Student: The target is FMN-dependent NADH:quinone oxidoreductase from Gammaproteobacteria.

Target sequence: MKKLLLIESSPRKQNSLTTDMALRLIERLQSVDTWEVDRLDLWNTDLPDMNGVTMDAKYAVFSGTPMTGEQADHWQRLNRFVTQFAQADMVVLCAPMWNWGIPYRLKHYVDVITQPQLTFNWTPEDGYIPVLPPRDVVVVTSSGGDYTPGSGLEHEDFAYRYLQQWLQYCMGCNVEFVHLTMTATGPEGVANAMKNAEFKIETMIEQYALTA

Starting minibinder: MKLSKLQKAFLKQNKKFAKELKKRADGGESAQSLRAAHMRLLRAYDKAVEEDPDTDKDFVWFVRRVANLEYKEAVK

Here is the predicted structure of the unmutated complex.
Amino acid sequence: MKKLLLIESSPRKQNSLTTDMALRLIERLQSVDTWEVDRLDLWNTDLPDMNGVTMDAKYAVFSGTPMTGEQADHWQRLNRFVTQFAQADMVVLCAPMWNWGIPYRLKHYVDVITQPQLTFNWTPEDGYIPVLPPRDVVVVTSSGGDYTPGSGLEHEDFAYRYLQQWLQYCMGCNVEFVHLTMTATGPEGVANAMKNAEFKIETMIEQYALTA
Amino acid sequence: MKLSKLQKAFLKQNKKFAKELKKRADGGESAQSLRAAHMRLLRAYDKAVEEDPDTDKDFVWFVRRVANLEYKEAVK
């Protein structure tokens, strides 16, 4: 049975457009294959603090030096979230744009699971080298305006650039984006954003079936 | 101004990736060389869909999808 990890970074619950579209995508995926869905709400999850002890543990692993007992304990608490990500055959990530970037709870999750030797290695010659096998990730984004290519604002989409760099080039994932744009233009704008995203999702499902 | 210039560049990187994939399948050595070719393909894809409005997005998506699956199998 294939495992799907749904990561929700919006605090808006039932009012979250990214969560709503992600659930629609999952429904479509379940209509053509069997998926066990694991749901991670970052606003209802006790993410371990990335404090000084935890950062020292991270650098000890990266540099190959021994950890203290306290550092090892912090490392192990992070490892549970790394394991959850690593066990997923597909990830669906809800990532609304916050201030041209990502929500801070999502950044906290990034810092928890992006760990030397567990999810990446680094060398001067090769840069970031993913540790985990490639997996499909679909990122569902939303923005009040349009920051997509051709909008004239594409260079201001630091959320897209950050997530692409992290997921594709550091973590080694096969990443797709579903953008909900112009969501600040009232109900008709939201309905249009949802309609466009649904069309993208249907196209993706068809292409996945053809290449399965 | 040339239409589809970045799509042509992407397809060229895909040909290079396919060559590296064959070398590895034929007992060639470098996992590093295959990964580098895959990364260049991904960057060329991103550039084509982001910067060239004449890019046939469905076509390049499919080509990249196949390459991603082939890479995943090769590094298994």
């Amino acid at each position: 049975m294939k495992k799907l990890l749904l990561i929700e970074s919006s605090p808006r619950k039932q009012n979250s457009l990214t969560t709503d579209m992600a659930l629609r995508l999952i429904e479509r995926l379940q209509s053509v294959d069997t998926w066990e869905v694991d749901r991670l709400d970052l606003w209802n999850t006790d993410l371990p603090d990335m404090n000084g002890v935890t950062m020292d543990a991270k650098y000890a692993v990266f540099s190959g030096t021994p950890m203290t007992g306290e550092q090892a304990d912090h490392w192990q608490r992070l490892n549970r979230f790394v394991t959850q990500f690593a066990q997923a055959d597909m990830v669906v990530l809800c990532a609304p744009m916050w201030n041209w970037g990502i929500p801070y709870r999502l950044k906290h999750y990034v810092d928890v699971i992006t760990q030397p030797q567990l999810t990446f290695n680094w060398t001067p010659e090769d840069g970031y080298i993913p540790v985990l096998p490639p997996r499909d990730v679909v990122v569902v984004t939303s923005s009040g305006g349009d920051y997509t290519p051709g909008s004239g604002l594409e260079h201001e989409d630091f959320a897209y650039r950050y997530l692409q760099q992290w997921l594709q080039y550091c973590m080694g994932c096969n990443v797709e984006f579903v953008h909900l744009t112009m969501t600040a233009t009232g109900p008709e704008g939201v309905a249009n954003a949802m309609k466009n995203a649904e069309f993208k999702i249907e196209t993706m499902i068809e292409q996945y079936a053809l290449t399965a | 101004m040339k239409l589809s210039k970045l799509q042509k560049a992407f397809l060229k990187q895909n040909k290079k990736f396919a060559k590296e994939l064959k070398k590895r399948a034929d007992g060639g050595e470098s996992a590093q060389s295959l990964r580098a070719a895959h990364m260049r393909l991904l960057r060329a894809y991103d550039k084509a869909v982001e910067e060239d409005p004449d890019t046939d997005k469905d076509f390049v998506w499919f080509v990249r999808r196949v390459a991603n699956l082939e890479y995943k199998e090769a590094v298994k």

Tutor: All the structures and binding outcomes we discuss are computed predictions, not measurements.

Student: Quick question: does R65→K make the binder bind the target better?

Tutor: No, it is predicted to bind far worse. R65, on binder helix 3, forms a salt bridge with target D136 and rests against Y208 and T211. With lysine, no reliable bound arrangement emerges. The charge is preserved, so arginine's reach or its broad guanidinium group probably matters.

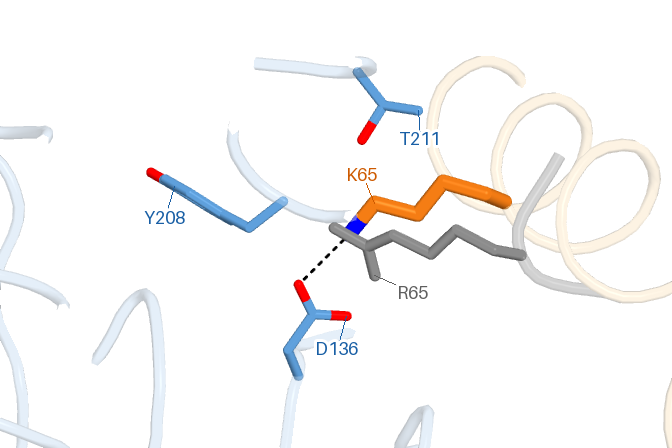
R65→K beside target D136, Y208 and T211, with the old side chain gray, the new one orange and target residues blue. These views use one predicted model apiece and draw its polar contacts as dashes; only those that persist from model to model count as bonds in the text.

Student: How is the thermodynamic favourability of binding affected by L42→V?

Tutor: It drops sharply in the prediction. L42, on binder helix 2, lies against target Q168 and Y169, and the variant cannot be placed with confidence. Valine is shorter and less suited to helices, either of which could explain the loss.

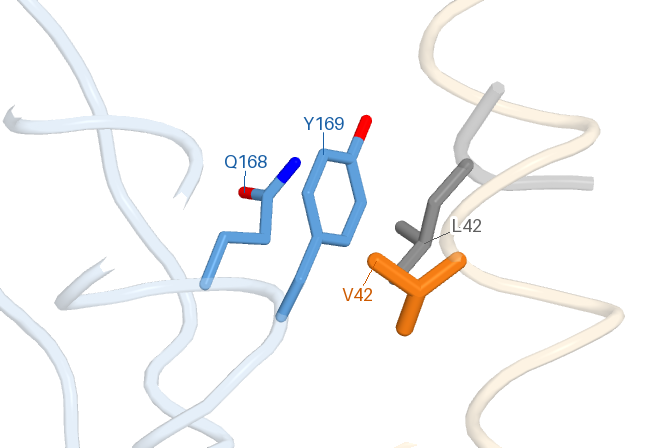
L42→V with target Q168 and Y169.

Student: Could M39→R + V75→R give the binder a tighter hold?

Tutor: No, a much looser hold is expected. Binder M39, on helix 2, meets target Y169, while V75, on helix 3, meets target P134. The variant has no dependable pose. Putting charges at these nonpolar contacts may be costly, but neither edit can be blamed separately.

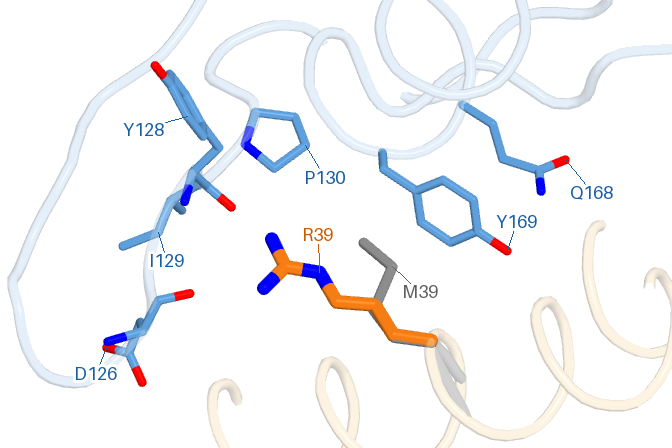
M39→R laid onto the earlier pose, near target I129, P130, Q168 and Y169.

Student: Does R65→D improve binding?

Tutor: No, predicted binding is far worse, again with no convincing placement. Aspartate would put a negative charge near target D136 and is probably too short to cover Y208 and T211. Together with the lysine result, this suggests a need for arginine itself. The starting design remains the incumbent.

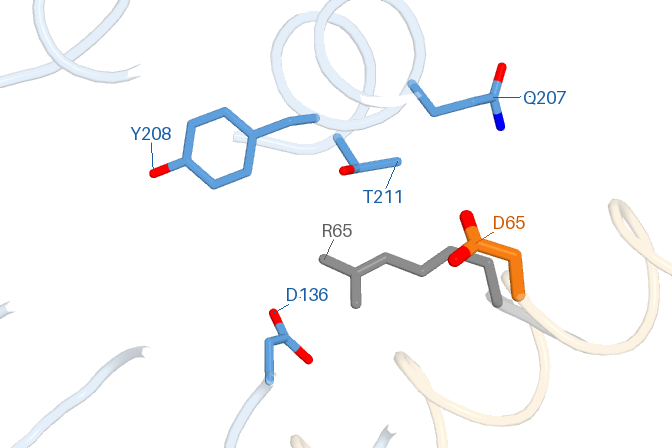
R65→D with target D136, Q207, Y208 and T211.

Student: What does F59→N do to the favourability of binding?

Tutor: It goes up in the prediction, and this variant becomes the incumbent. Position 59 is on binder helix 3, where neither the large aromatic ring nor the small polar amide makes a steady target contact, so the contacts don't explain the gain.

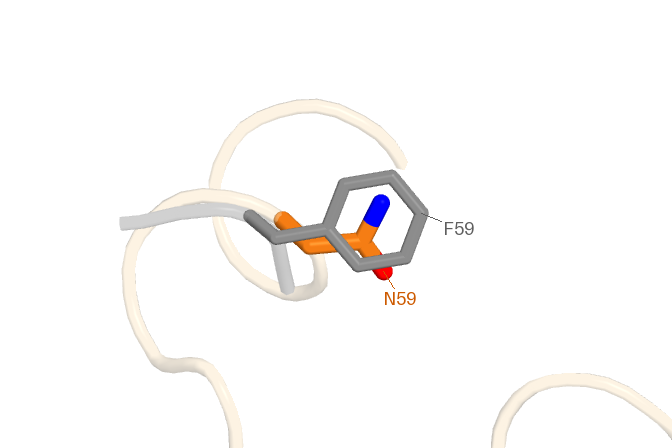
F59→N, with no target residue close enough to draw.

Student: With N59 carried forward, could R35→K + D58→S tighten the hold?

Tutor: No, the modelled hold is much looser. R35, on binder helix 2, hydrogen-bonds to the backbone of target D126 and Y128 and leans on I129. In a shifted pose, K35 instead bonds to target Q165 and touches Y169. Binder position 58, on helix 3, only grazes target Q207 either way. Target D126 gains a salt bridge with binder R24 but loses binder Q32. Lysine may be unable to reproduce arginine's backbone bonds, though the edits aren't separated.

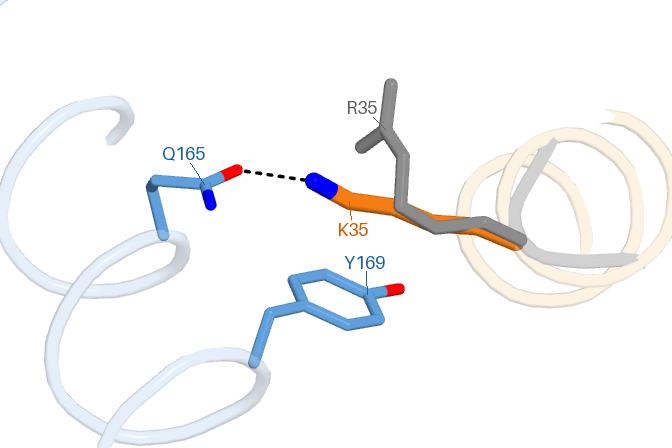
R35→K with target Q165 and Y169, the old binder laid onto the new pose.

Student: Does K8→L make it bind better?

Tutor: No, predicted binding stays about the same, and the incumbent stands. Neither lysine nor leucine at this helix 1 position steadily touches the target. Elsewhere, binder R35 loses its bonds to the backbone of target D126 and Y128 at no evident cost, which cautions against blaming the previous result on those bonds alone.

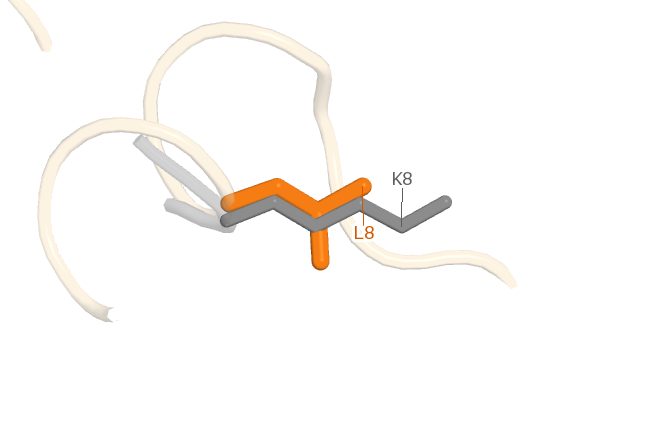
K8→L, with no target residue within drawing range.

Student: How does E50→R affect the thermodynamics of binding?

Tutor: Computed favourability is essentially unaffected, so E50 stays. At the end of binder helix 2, it sits against target P149 and Y160 and hydrogen-bonds to Y160 and Q164. Arginine keeps the packing without those bonds, and backbone-mediated bonds involving binder R35, L42 and R43 also disappear. The site seems to accept a long side chain of either charge.

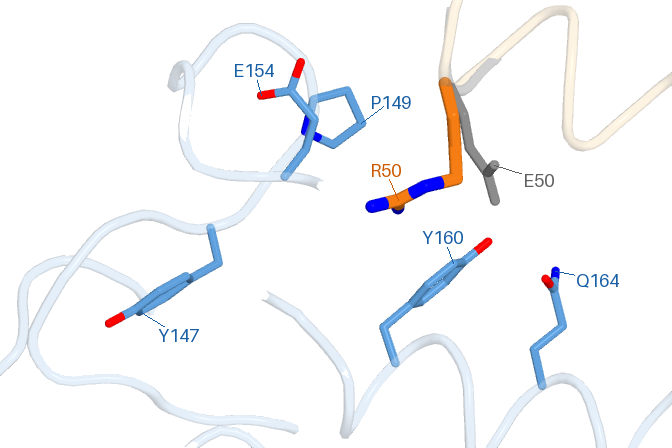
E50→R with target Y147, P149, E154, Y160 and Q164.

Student: Could K8→L + E51→N give a firmer grip?

Tutor: Yes, a far firmer one is predicted, making this the incumbent. Neither binder position 8 nor position 51, in a loop, has a steady target contact before or after. Yet the pose shifts: binder Q32 trades target D126 for a hydrogen bond and packing with N121, binder M1 reaches target Q207, and binder R35 lets go of the target's D126 backbone. Since K8→L alone changes little, E51→N appears necessary for the gain, though it may need L8 alongside it. Why the pose moves isn't clear from the contacts.

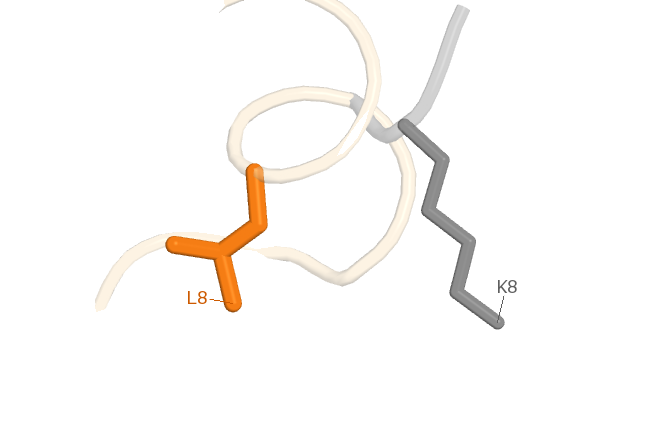
K8→L, the old binder laid onto the new pose, with no target residue near enough to show.

Student: Now carrying L8, N51 and N59, does the binder do better with R40→K?

Tutor: No, binding is expected to stay about level, and R40 remains. On binder helix 2, it forms a salt bridge with target D126, whereas lysine finds no lasting contact. That bridge apparently adds little, as often happens where water competes for the charges.

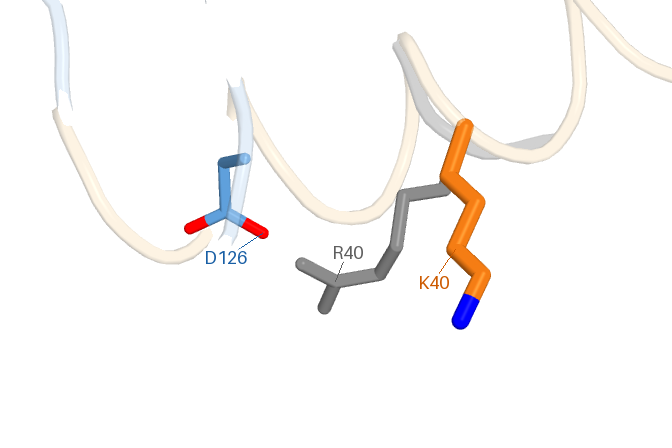
R40→K with target D126.

Student: How does the favourability of binding respond to K57→N + D58→Y?

Tutor: It falls steeply in the prediction. On binder helix 3, K57 only brushes target E176, and N57 has no steady partner. Binder D58 now has a salt bridge with target K200 and a backbone hydrogen bond to Q207, which tyrosine exchanges for packing against target T203. The pose shifts, restoring some starting contacts, such as binder M39 with target Y169, while binder M1 and Q32 lose target Q207 and N121 respectively. Losing the bridge is a plausible cause, but K57→N could contribute.

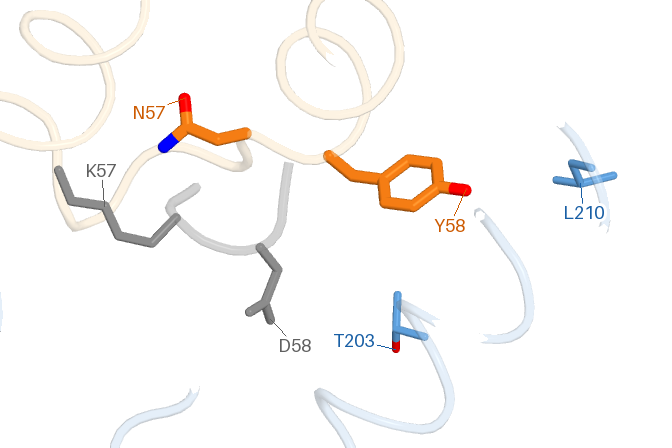
K57→N + D58→Y with target T203 and L210, the old binder laid onto the new pose.

Student: Could Q32→E strengthen the hold?

Tutor: No, the computed hold stays similar, and the edit isn't kept. At this helix 2 position, glutamine and glutamate both hydrogen-bond to target N121 and nestle against N121 and I129. They have similar shapes and both accept hydrogen bonds, which may be why the added charge matters little.

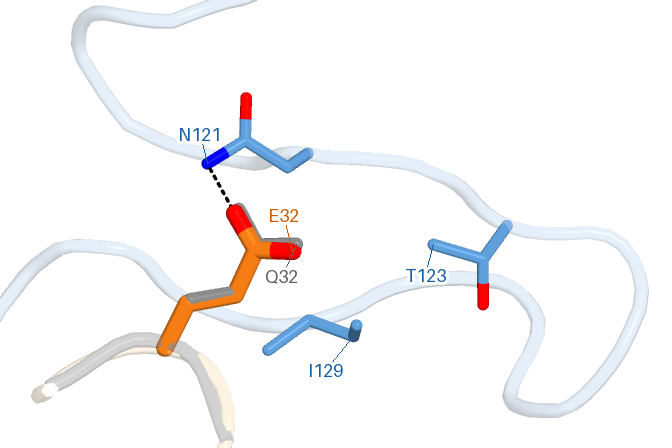
Q32→E with target N121, T123 and I129.

Student: Does R64→H help it bind?

Tutor: No, it is predicted to bind far worse. In the incumbent, R64 on helix 3 lies along target Q168 and hydrogen-bonds to N174. With histidine, there is no trustworthy pose. Being shorter and mostly uncharged, histidine probably cannot stand in at both contacts.

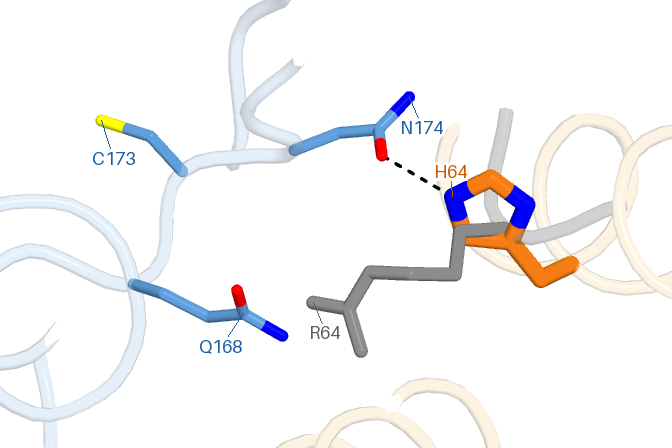
R64→H with target Q168, C173 and N174.

Student: What happens to the favourability of binding with Q32→Y?

Tutor: It is about unchanged in the prediction, so Q32 stays. Tyrosine still rests against target N121 and I129, but hydrogen-bonds to D126 instead of N121, while binder A36 loses touch with target D126. As with glutamate, keeping the packing and some polar contact seems sufficient.

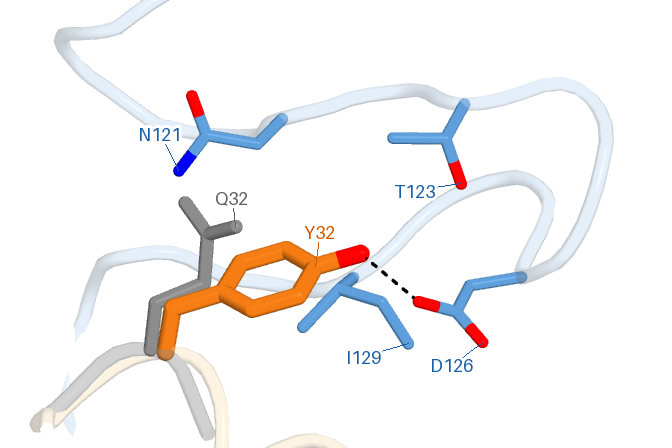
Q32→Y with target N121, T123, D126 and I129.

Student: Could M39→F + F62→Y make the hold tighter?

Tutor: No, a similar hold is expected, and the incumbent stays. Binder M39 touches target P130 and G172, and phenylalanine adds I129 and Y169. At binder position 62, on helix 3, either ring lies against target Q207, L210 and T211. Elsewhere, binder Q32 gains a bond to the target's P130 backbone, but binder Q32 and R35 lose some packing, and binder R65 comes near the like-charged target K2. Gains and losses may cancel, though the separate effects are unknown.

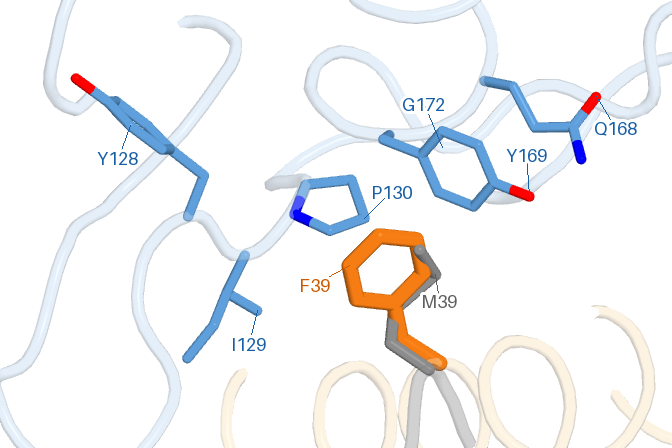
M39→F with target I129, P130, Y169 and G172 among its neighbours.

Student: Which design comes out best overall?

Tutor: The one carrying K8→L + E51→N + F59→N. It is predicted to bind far better than the start, with a confidently modelled interface. In its shifted pose, binder N59 hydrogen-bonds to target Q207, a contact not seen when that edit first appears.

Its sequence is: MKLSKLQLAFLKQNKKFAKELKKRADGGESAQSLRAAHMRLLRAYDKAVENDPDTDKDNVWFVRRVANLEYKEAVK

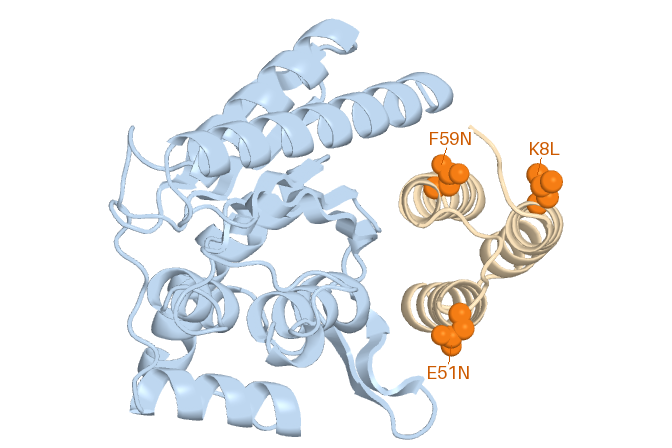
The whole final complex, with the target pale blue, the binder pale orange and side chains that differ from the start as orange spheres.

Student: So what does this target want from a binder?

Tutor: The predictions favor an interface carried by binder helices 2 and 3. The clearest preferences are arginine at 65, against target D136, Y208 and T211, and arginine at 64, against target Q168 and N174. Nearby, binder W61, never varied, covers target D136, N174, E176 and M204, and an aromatic ring at 62 meets target Q207, L210 and T211.

On helix 2, they favor leucine over valine at 42, at least in the starting pose. Less certainly, because the evidence comes from paired edits, they favor arginine at 35 to bond with the target backbone, a nonpolar side chain at 39 by target P130, and, on helix 3, aspartate at 58 facing target K200. Binder positions 32, 40 and 50 tolerate the replacements tried. Asparagine is favored at 59, and at 51 alongside L8, so positions without initial contacts deserve attention too.

The predictions argue against shortening binder R64, R65 or L42, even conservatively, and against putting arginines at 39 and 75 together.